# Changing a nanobody against a 6-phosphogluconate dehydrogenase NADP-binding domain-containing protein

The target, 6-phosphogluconate dehydrogenase NADP-binding domain-containing protein from Dothideomycetes: MSNTAPRAAVGIISIGEMGVGIAKLLQAYDYEVLTTTAGRSPATSKRATDAGITVLPTDAVLVETADYILSIVPPRDAIATANRIIDAYTSTSRDTTKPPLYFLDLNAIAPSTARTIESAITSRAPAIRFVDGGIIGMPPTPHNEPQSSAPSEPSSSPSTDPALASSLLTWKRPSIPVSGPHAITAAPLSGAHLATVLSIKHLSNEIGPASGLKAS

The starting nanobody, numbered sequentially along its chain: QVQLVESGGGLVQAGGSLRLSCAASGRIYGYLRMGWFRQAPGKEREFVAVVGLYSGKTDYAHSVKGRFTISRDNAKNTVYLQMNSLKPEDTAVYYCAVSSGGGWSGPYNYWGQGTQVTVSS

Here is the predicted structure of the unmutated complex.
Amino acid sequence: MSNTAPRAAVGIISIGEMGVGIAKLLQAYDYEVLTTTAGRSPATSKRATDAGITVLPTDAVLVETADYILSIVPPRDAIATANRIIDAYTSTSRDTTKPPLYFLDLNAIAPSTARTIESAITSRAPAIRFVDGGIIGMPPTPHNEPQSSAPSEPSSSPSTDPALASSLLTWKRPSIPVSGPHAITAAPLSGAHLATVLSIKHLSNEIGPASGLKAS
Amino acid sequence: QVQLVESGGGLVQAGGSLRLSCAASGRIYGYLRMGWFRQAPGKEREFVAVVGLYSGKTDYAHSVKGRFTISRDNAKNTVYLQMNSLKPEDTAVYYCAVSSGGGWSGPYNYWGQGTQVTVSS
Repeated sequence: MSNTAPRAAVGIISIGEMGVGIAKLLQAYDYEVLTTTAGRSPATSKRATDAGITVLPTDAVLVETADYILSIVPPRDAIATANRIIDAYTSTSRDTTKPPLYFLDLNAIAPSTARTIESAITSRAPAIRFVDGGIIGMPPTPHNEPQSSAPSEPSSSPSTDPALASSLLTWKRPSIPVSGPHAITAAPLSGAHLATVLSIKHLSNEIGPASGLKAS
Repeated sequence: QVQLVESGGGLVQAGGSLRLSCAASGRIYGYLRMGWFRQAPGKEREFVAVVGLYSGKTDYAHSVKGRFTISRDNAKNTVYLQMNSLKPEDTAVYYCAVSSGGGWSGPYNYWGQGTQVTVSS
């Protein structure tokens, strides 16, 4: 039996250098990566398709099909991007048999901006699981050679599959601290694996601490 | 809500060909992939082929790779399975289904009623 179905669908807005790097990492670990490029240049659409990213026609299709949506935009666009996703969510009939949609703001925003986004979600689209975070470091890239040492973790942290941990040593990955009441690891079936692949670390159940770390 | 209707099954001699169709109606745009599965008597339903509704990417079970081709009508909402070089082992009820998410473990919420394919030796 041959089966190459993806683990989950991950939307990314937008497809810049960080977005492309994250997409390539996710694809290497059997995630399908989605985006929309409506209103963006033909060069942006070509960059997405060249990276193997599935370009969807509308935000509505994105919120109906994605399991996770990562906001990776300039900080000044973070609230507008969240409102795009909220507007799309409220205008569609996402299949209620699907797990909740997780929306991750991974932008370098102040904690007050993250709380503004949380308020908008709680008020207008409370079924969305909001995760506040940031990306610290460069876009993911494969190493030319694997790291020379065996994984030093986890001798006392047994939650990570050793084969997965070993494979991930072939990648240079940024750090992704996250905060808020919704842990990505609680997402059904794929959340723990996704958190491991993206090097996500949950700092606090309160909104703010993760965005404060990346405010540069 | 999506409704799926399969057609094109029948009786064919080994080495022959058949083309199955799956017509979808309703809210198909909320799904990423449409695929074919089959179930022989006394066996569990097994994956056959899949096509991405937006990506166009395809995949196949090892047992049918090179003999079966999945495709989608340019007008949308219909998916085909061209089955060539048929073997008695391909005898089964063939089902069309949509994947509600991007993951293999996501629910297949909507299935057709199936179409019988019988390959005689």

All structures and binding outcomes described here were computed predictions, not experimental measurements.

1. S55->N changed a CDR2 serine that only grazed target E32 and T54. The modelled interaction got stronger, and this variant became the parent sequence, the basis for further changes. N55 hydrogen-bonded to target T54, probably because its amide reached farther than the serine hydroxyl, and binder F47 settled against target N3.

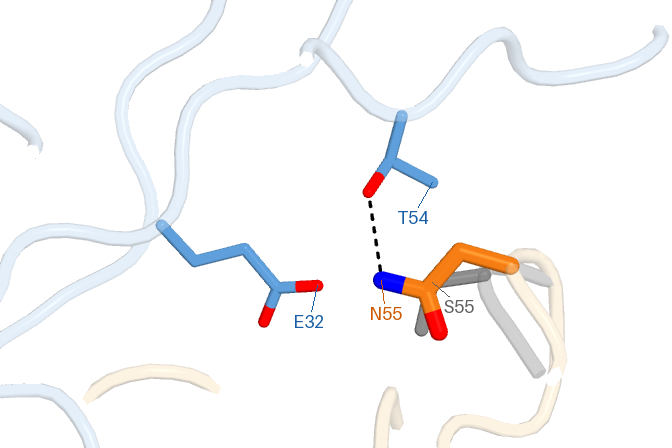
S55->N beside target E32 and T54, with the old side chain gray, the new one orange and target residues blue. Throughout, dashed lines are the polar contacts of just the one model drawn; the text goes by what most predictions agree on, which may be fewer bonds.

2. P107->R replaced a CDR3 proline that rested on target L189. The calculation showed no real preference, so the parent sequence stayed. The arginine found no lasting partner, suggesting that the proline's contact was dispensable.

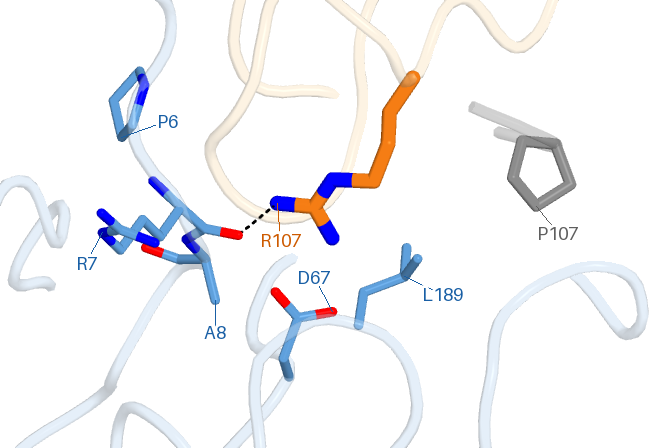
P107->R near target D67 and L189, with the old binder laid onto the new pose.

3. Y29->F in CDR1 came with G103->I in CDR3. The tyrosine lay against target E64, and the glycine shared a backbone hydrogen bond with target P6. The modelled interaction was essentially unchanged, and neither change was kept. F29 still met target E64, while I103 leaned on target L189, a hydrophobic contact that may have offset the lost bond.

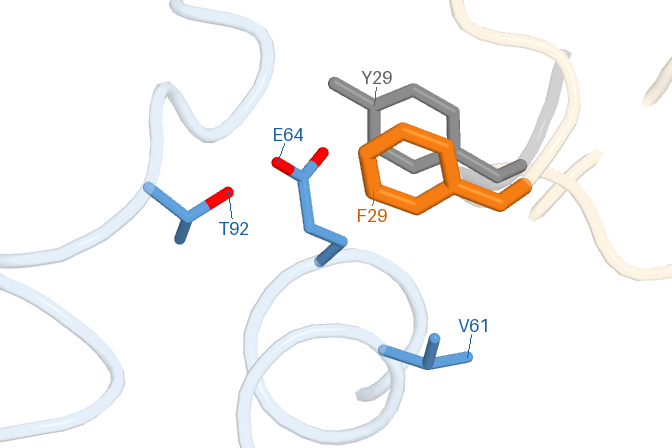
Y29->F with target V61, E64 and T92.

4. G101->P altered a CDR3 glycine whose backbone hydrogen-bonded to that of target A8. Neither favored nor disfavored by the calculation, it was left behind. Proline, which has no backbone NH, instead pressed against target A8 and D67. Binder G102 gained a backbone bond to target R7 as G103 lost its bond to target P6, apparently an even trade.

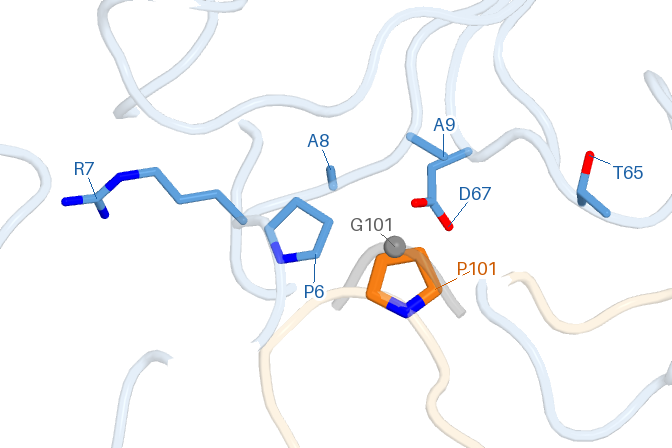
G101->P with target P6, R7, A8 and D67.

5. Y31->G and L32->R changed CDR1 neighbors: the tyrosine hydrogen-bonded to target D95, and the leucine sat against target L34 and T65. The modelled interaction got much weaker, and the parent sequence stood. R32 formed a salt bridge with target E32, but G31 merely brushed target T65, and binder N55 and Y110 lost hydrogen bonds. Removing the ring or inserting a long, charged side chain could each have contributed.

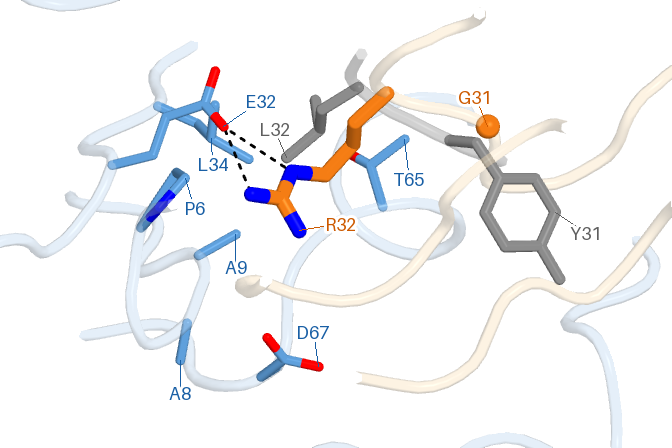
Y31->G and L32->R with target E32, L34 and T65.

6. G101->N and G103->L replaced the CDR3 glycines bonded to the backbones of target A8 and P6, respectively. The calculation disfavored the pair, which was dropped. N101 made only glancing contacts, and L103 lay against target R7 and L189. That packing probably failed to repay the loss of both backbone bonds.

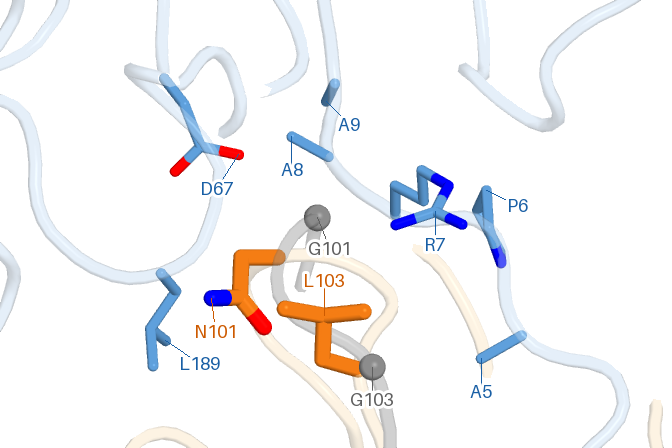
G101->N and G103->L with target P6, R7, A8 and L189.

7. L32->R was combined with N55->Q, changing the leucine against target L34 and T65 and the asparagine bonded to target T54. This variant was strongly disfavored by the calculation and discarded. In a shifted pose, Q55 retained the bond and R32 formed salt bridges with target E32 and D67. However, binder R33 lost its own bridge to target E32, so the new arginine may have displaced an existing interaction.

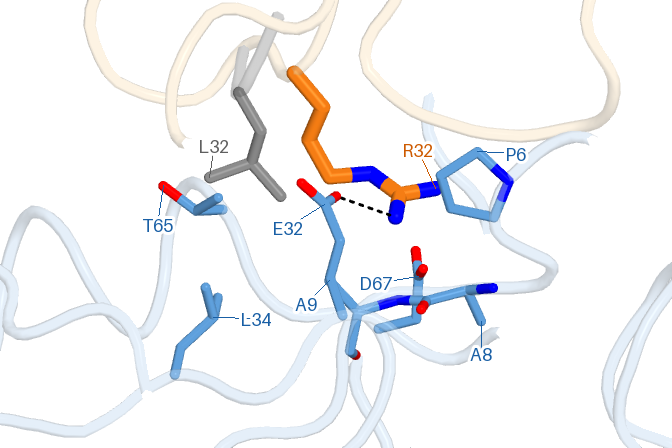
L32->R with target A8, E32, T65 and D67.

8. G30->E put an acid in place of a CDR1 glycine that skimmed target E64, T65 and K98. The result was a far weaker modelled interaction, leaving the parent sequence as it was. E30 lay against the likewise negative target E64, which lost its salt bridge to binder R27, and binder Y31 lost its bond to target D95. Charge repulsion in this arrangement was a plausible cause.

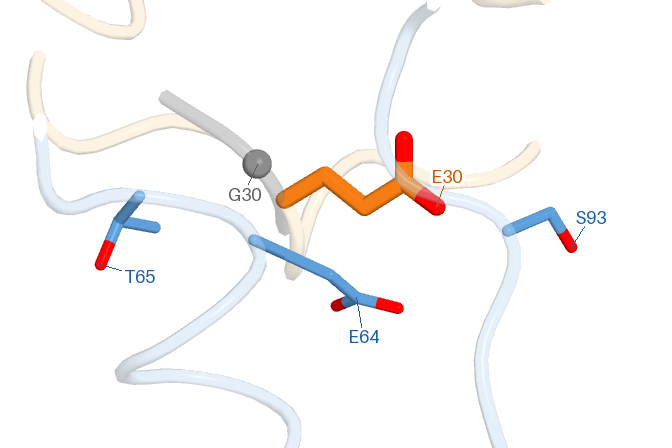
G30->E with target E64, T65 and S93.

9. Y29->F and Y110->F removed the hydroxyls from a CDR1 tyrosine lying on target E64 and a CDR3 tyrosine hydrogen-bonded to target D95. The modelled interaction held about level, and both tyrosines stayed. F29 contacted target V61 and E64, while F110 scarcely reached target D95. Neither hydroxyl seemed essential in this parent sequence.

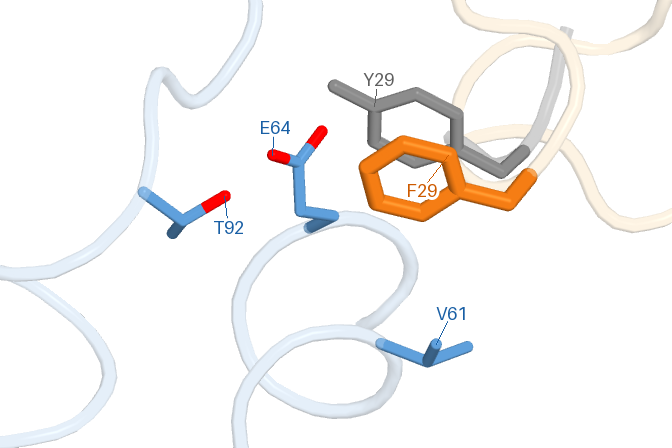
Y29->F beside target V61, E64 and T92.

10. G30->E was paired with S99->G in CDR3. The original glycine lightly touched target E64, T65 and K98, and the serine had no consistent target contact. The calculation favored this variant, which became the parent sequence. The pose shifted: E30 sat near the negative target E64 and D95, but its backbone bonded to target K98, and binder Y29 gained hydrogen bonds to target E64 and T65. Only S99->G distinguished this from variant 8. Since G99 found no lasting partner on the target either, it probably acted indirectly, giving the loops room or flexibility to accommodate the glutamate.

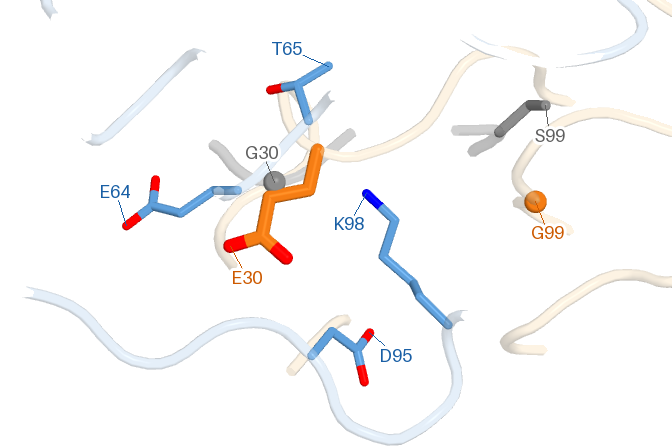
G30->E and S99->G with target E64, T65, D95 and K98.

11. Y31->F accompanied W104->S in CDR3. The tyrosine lay against target D95 and K98 and hydrogen-bonded to the former, while the tryptophan rested on target N3. The modelled interaction strengthened, and both changes entered the parent sequence. F31 kept the packing, S104 only skimmed target N3 to A5, and binder E30 gained a bond to the backbone of target D95. Losing the hydroxyl or the bulky indole may have let the loops settle, but their effects were not separated.

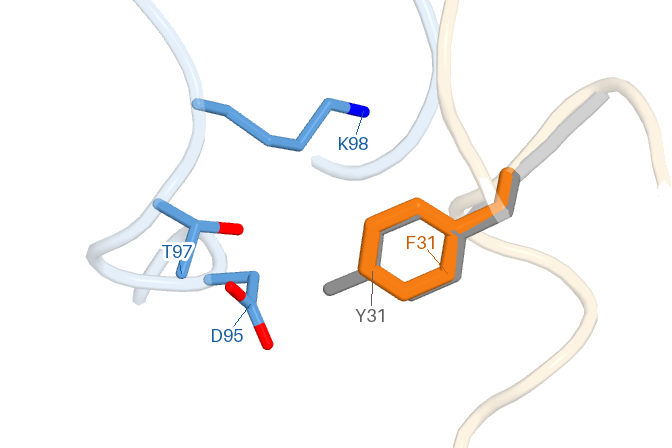
Y31->F with target D95, T97 and K98.

12. E30->G came with S100->R in CDR3. The glutamate touched target E64 and made hydrogen bonds with target D95 and K98, whereas the serine grazed target P6 and K98. The calculation heavily disfavored the pair, and it was not kept. R100 formed a salt bridge with target D67, but the pose moved and binder Q1 and Y29 lost hydrogen bonds. Either change could have unsettled that network.

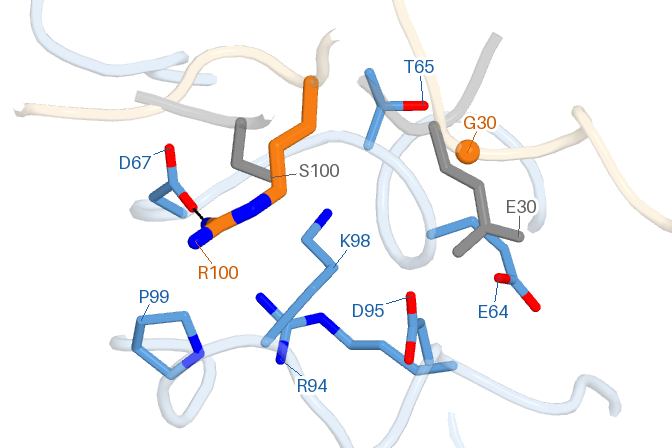
E30->G and S100->R with target E64, D67, D95 and K98.

13. Y54->T and N55->D changed CDR2, where the tyrosine nestled against target E32, T54, L56 and T65 and the asparagine now bonded to target E32. The modelled interaction weakened sharply, so the parent sequence remained. No reliable pose emerged to explain why. On chemical grounds, threonine would cover less surface than the ring, and aspartate might repel target E32.

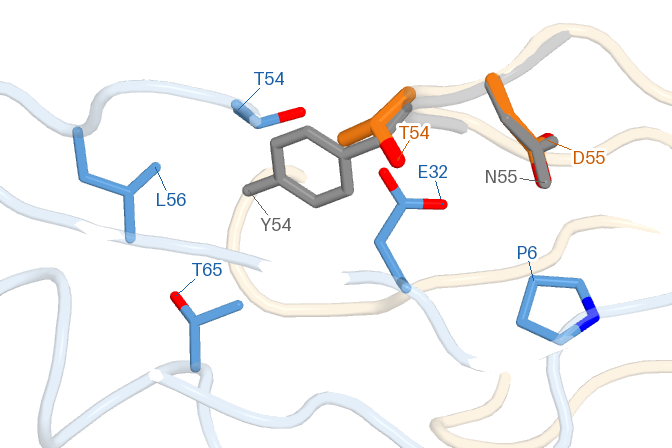
Y54->T and N55->D laid onto the earlier design's pose, near target E32, T54, L56 and T65.

14. G103->F placed a ring on the CDR3 glycine bonded to the backbone of target P6. It was strongly disfavored by the calculation and set aside. The binder shifted, F103 made only faint contact with target E32, and hydrogen bonds from binder Q1 and Y29 disappeared. Isoleucine had been tolerated here in an earlier parent sequence, so the larger ring may have been too much for this pose.

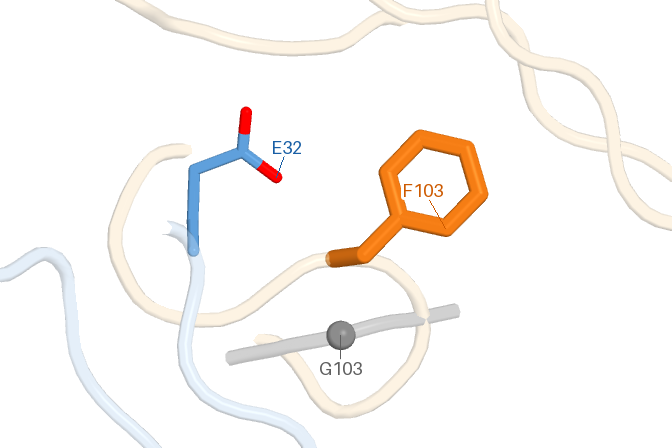
G103->F near target E32, with the old binder laid onto the new pose.

15. F31->M exchanged the CDR1 ring lying against target D95 and K98 for a flexible side chain. The modelled interaction became much weaker, and phenylalanine was retained. M31 only brushed target T65, the pose moved, and binder R27 lost its salt bridge to target E64. This single change suggested that the site needed a flat aromatic face, beyond hydrophobicity alone.

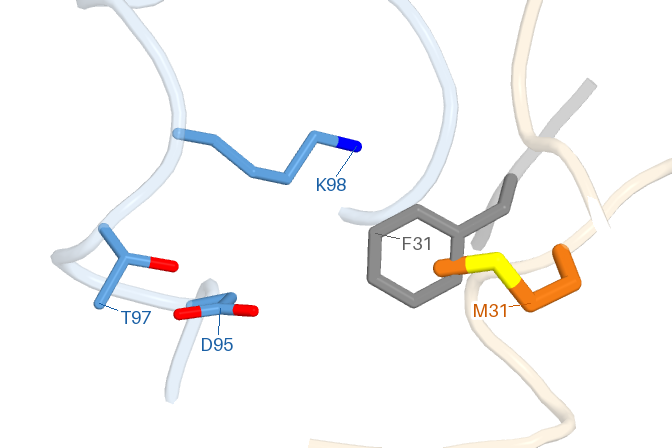
F31->M with target D95, T97 and K98.

16. L32->Y was joined by V50->T in CDR2. The leucine now sat among target P6, A8, A9 and E32, and the valine touched target A5. The calculation disfavored this variant by a wide margin, and it was dropped. Its pose was too uncertain to show new contacts. Tyrosine may have crowded the leucine's site, or polar threonine may have suited the alanine contact poorly.

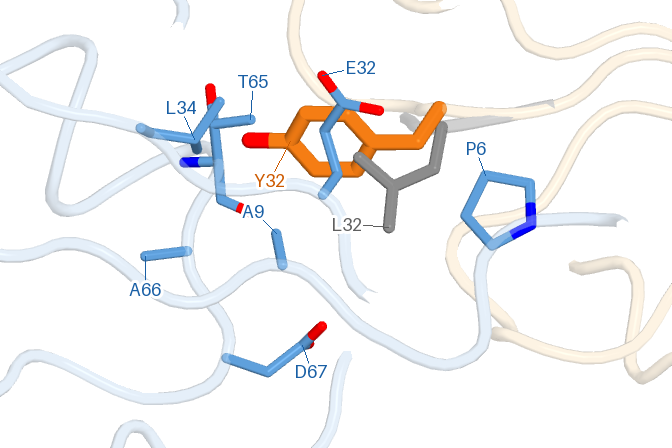
L32->Y laid onto the earlier design's pose, near target P6, A9 and E32.

The best design was variant 11, carrying G30->E, Y31->F, S55->N, S99->G and W104->S. Its interface was confidently predicted, and its modelled interaction was far stronger than the starting nanobody's.

Its sequence: QVQLVESGGGLVQAGGSLRLSCAASGRIYEFLRMGWFRQAPGKEREFVAVVGLYNGKTDYAHSVKGRFTISRDNAKNTVYLQMNSLKPEDTAVYYCAVGSGGGSSGPYNYWGQGTQVTVSS

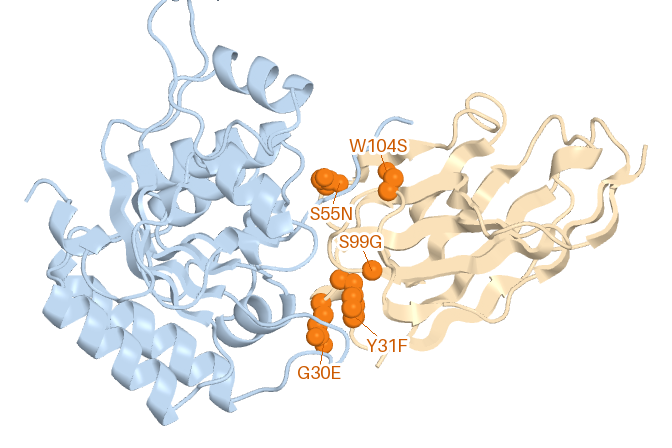
The final complex, with the target pale blue, the binder pale orange and side chains that differ from the start as orange spheres.

The predictions favored a binder whose CDR1 carried much of the interface. R27 and Y29 engaged target E64, an aromatic ring at position 31 lay against target D95 and K98, and leucine at position 32 fitted beside target P6, A8 and A9. Glutamate at binder position 30 was favored only alongside glycine at 99. In CDR2, the preferred combination was a broad ring at 54 and a neutral, hydrogen-bonding asparagine at 55. In CDR3, G102 and G103 paired with the backbone of target R7 and P6, and the polar N109 and Y110 bonded to target T97 and D95, while tryptophan at 104 was unnecessary.

The calculations argued against losing the ring at binder position 31 or adding one at 103. They also disfavored paired changes that enlarged residue 32, or that shrank residue 54 beside an acid at 55. Although the target offered acidic partners, no variant with an added arginine was favored, and new salt bridges appeared to count for less than preserving the surrounding packing and hydrogen bonds.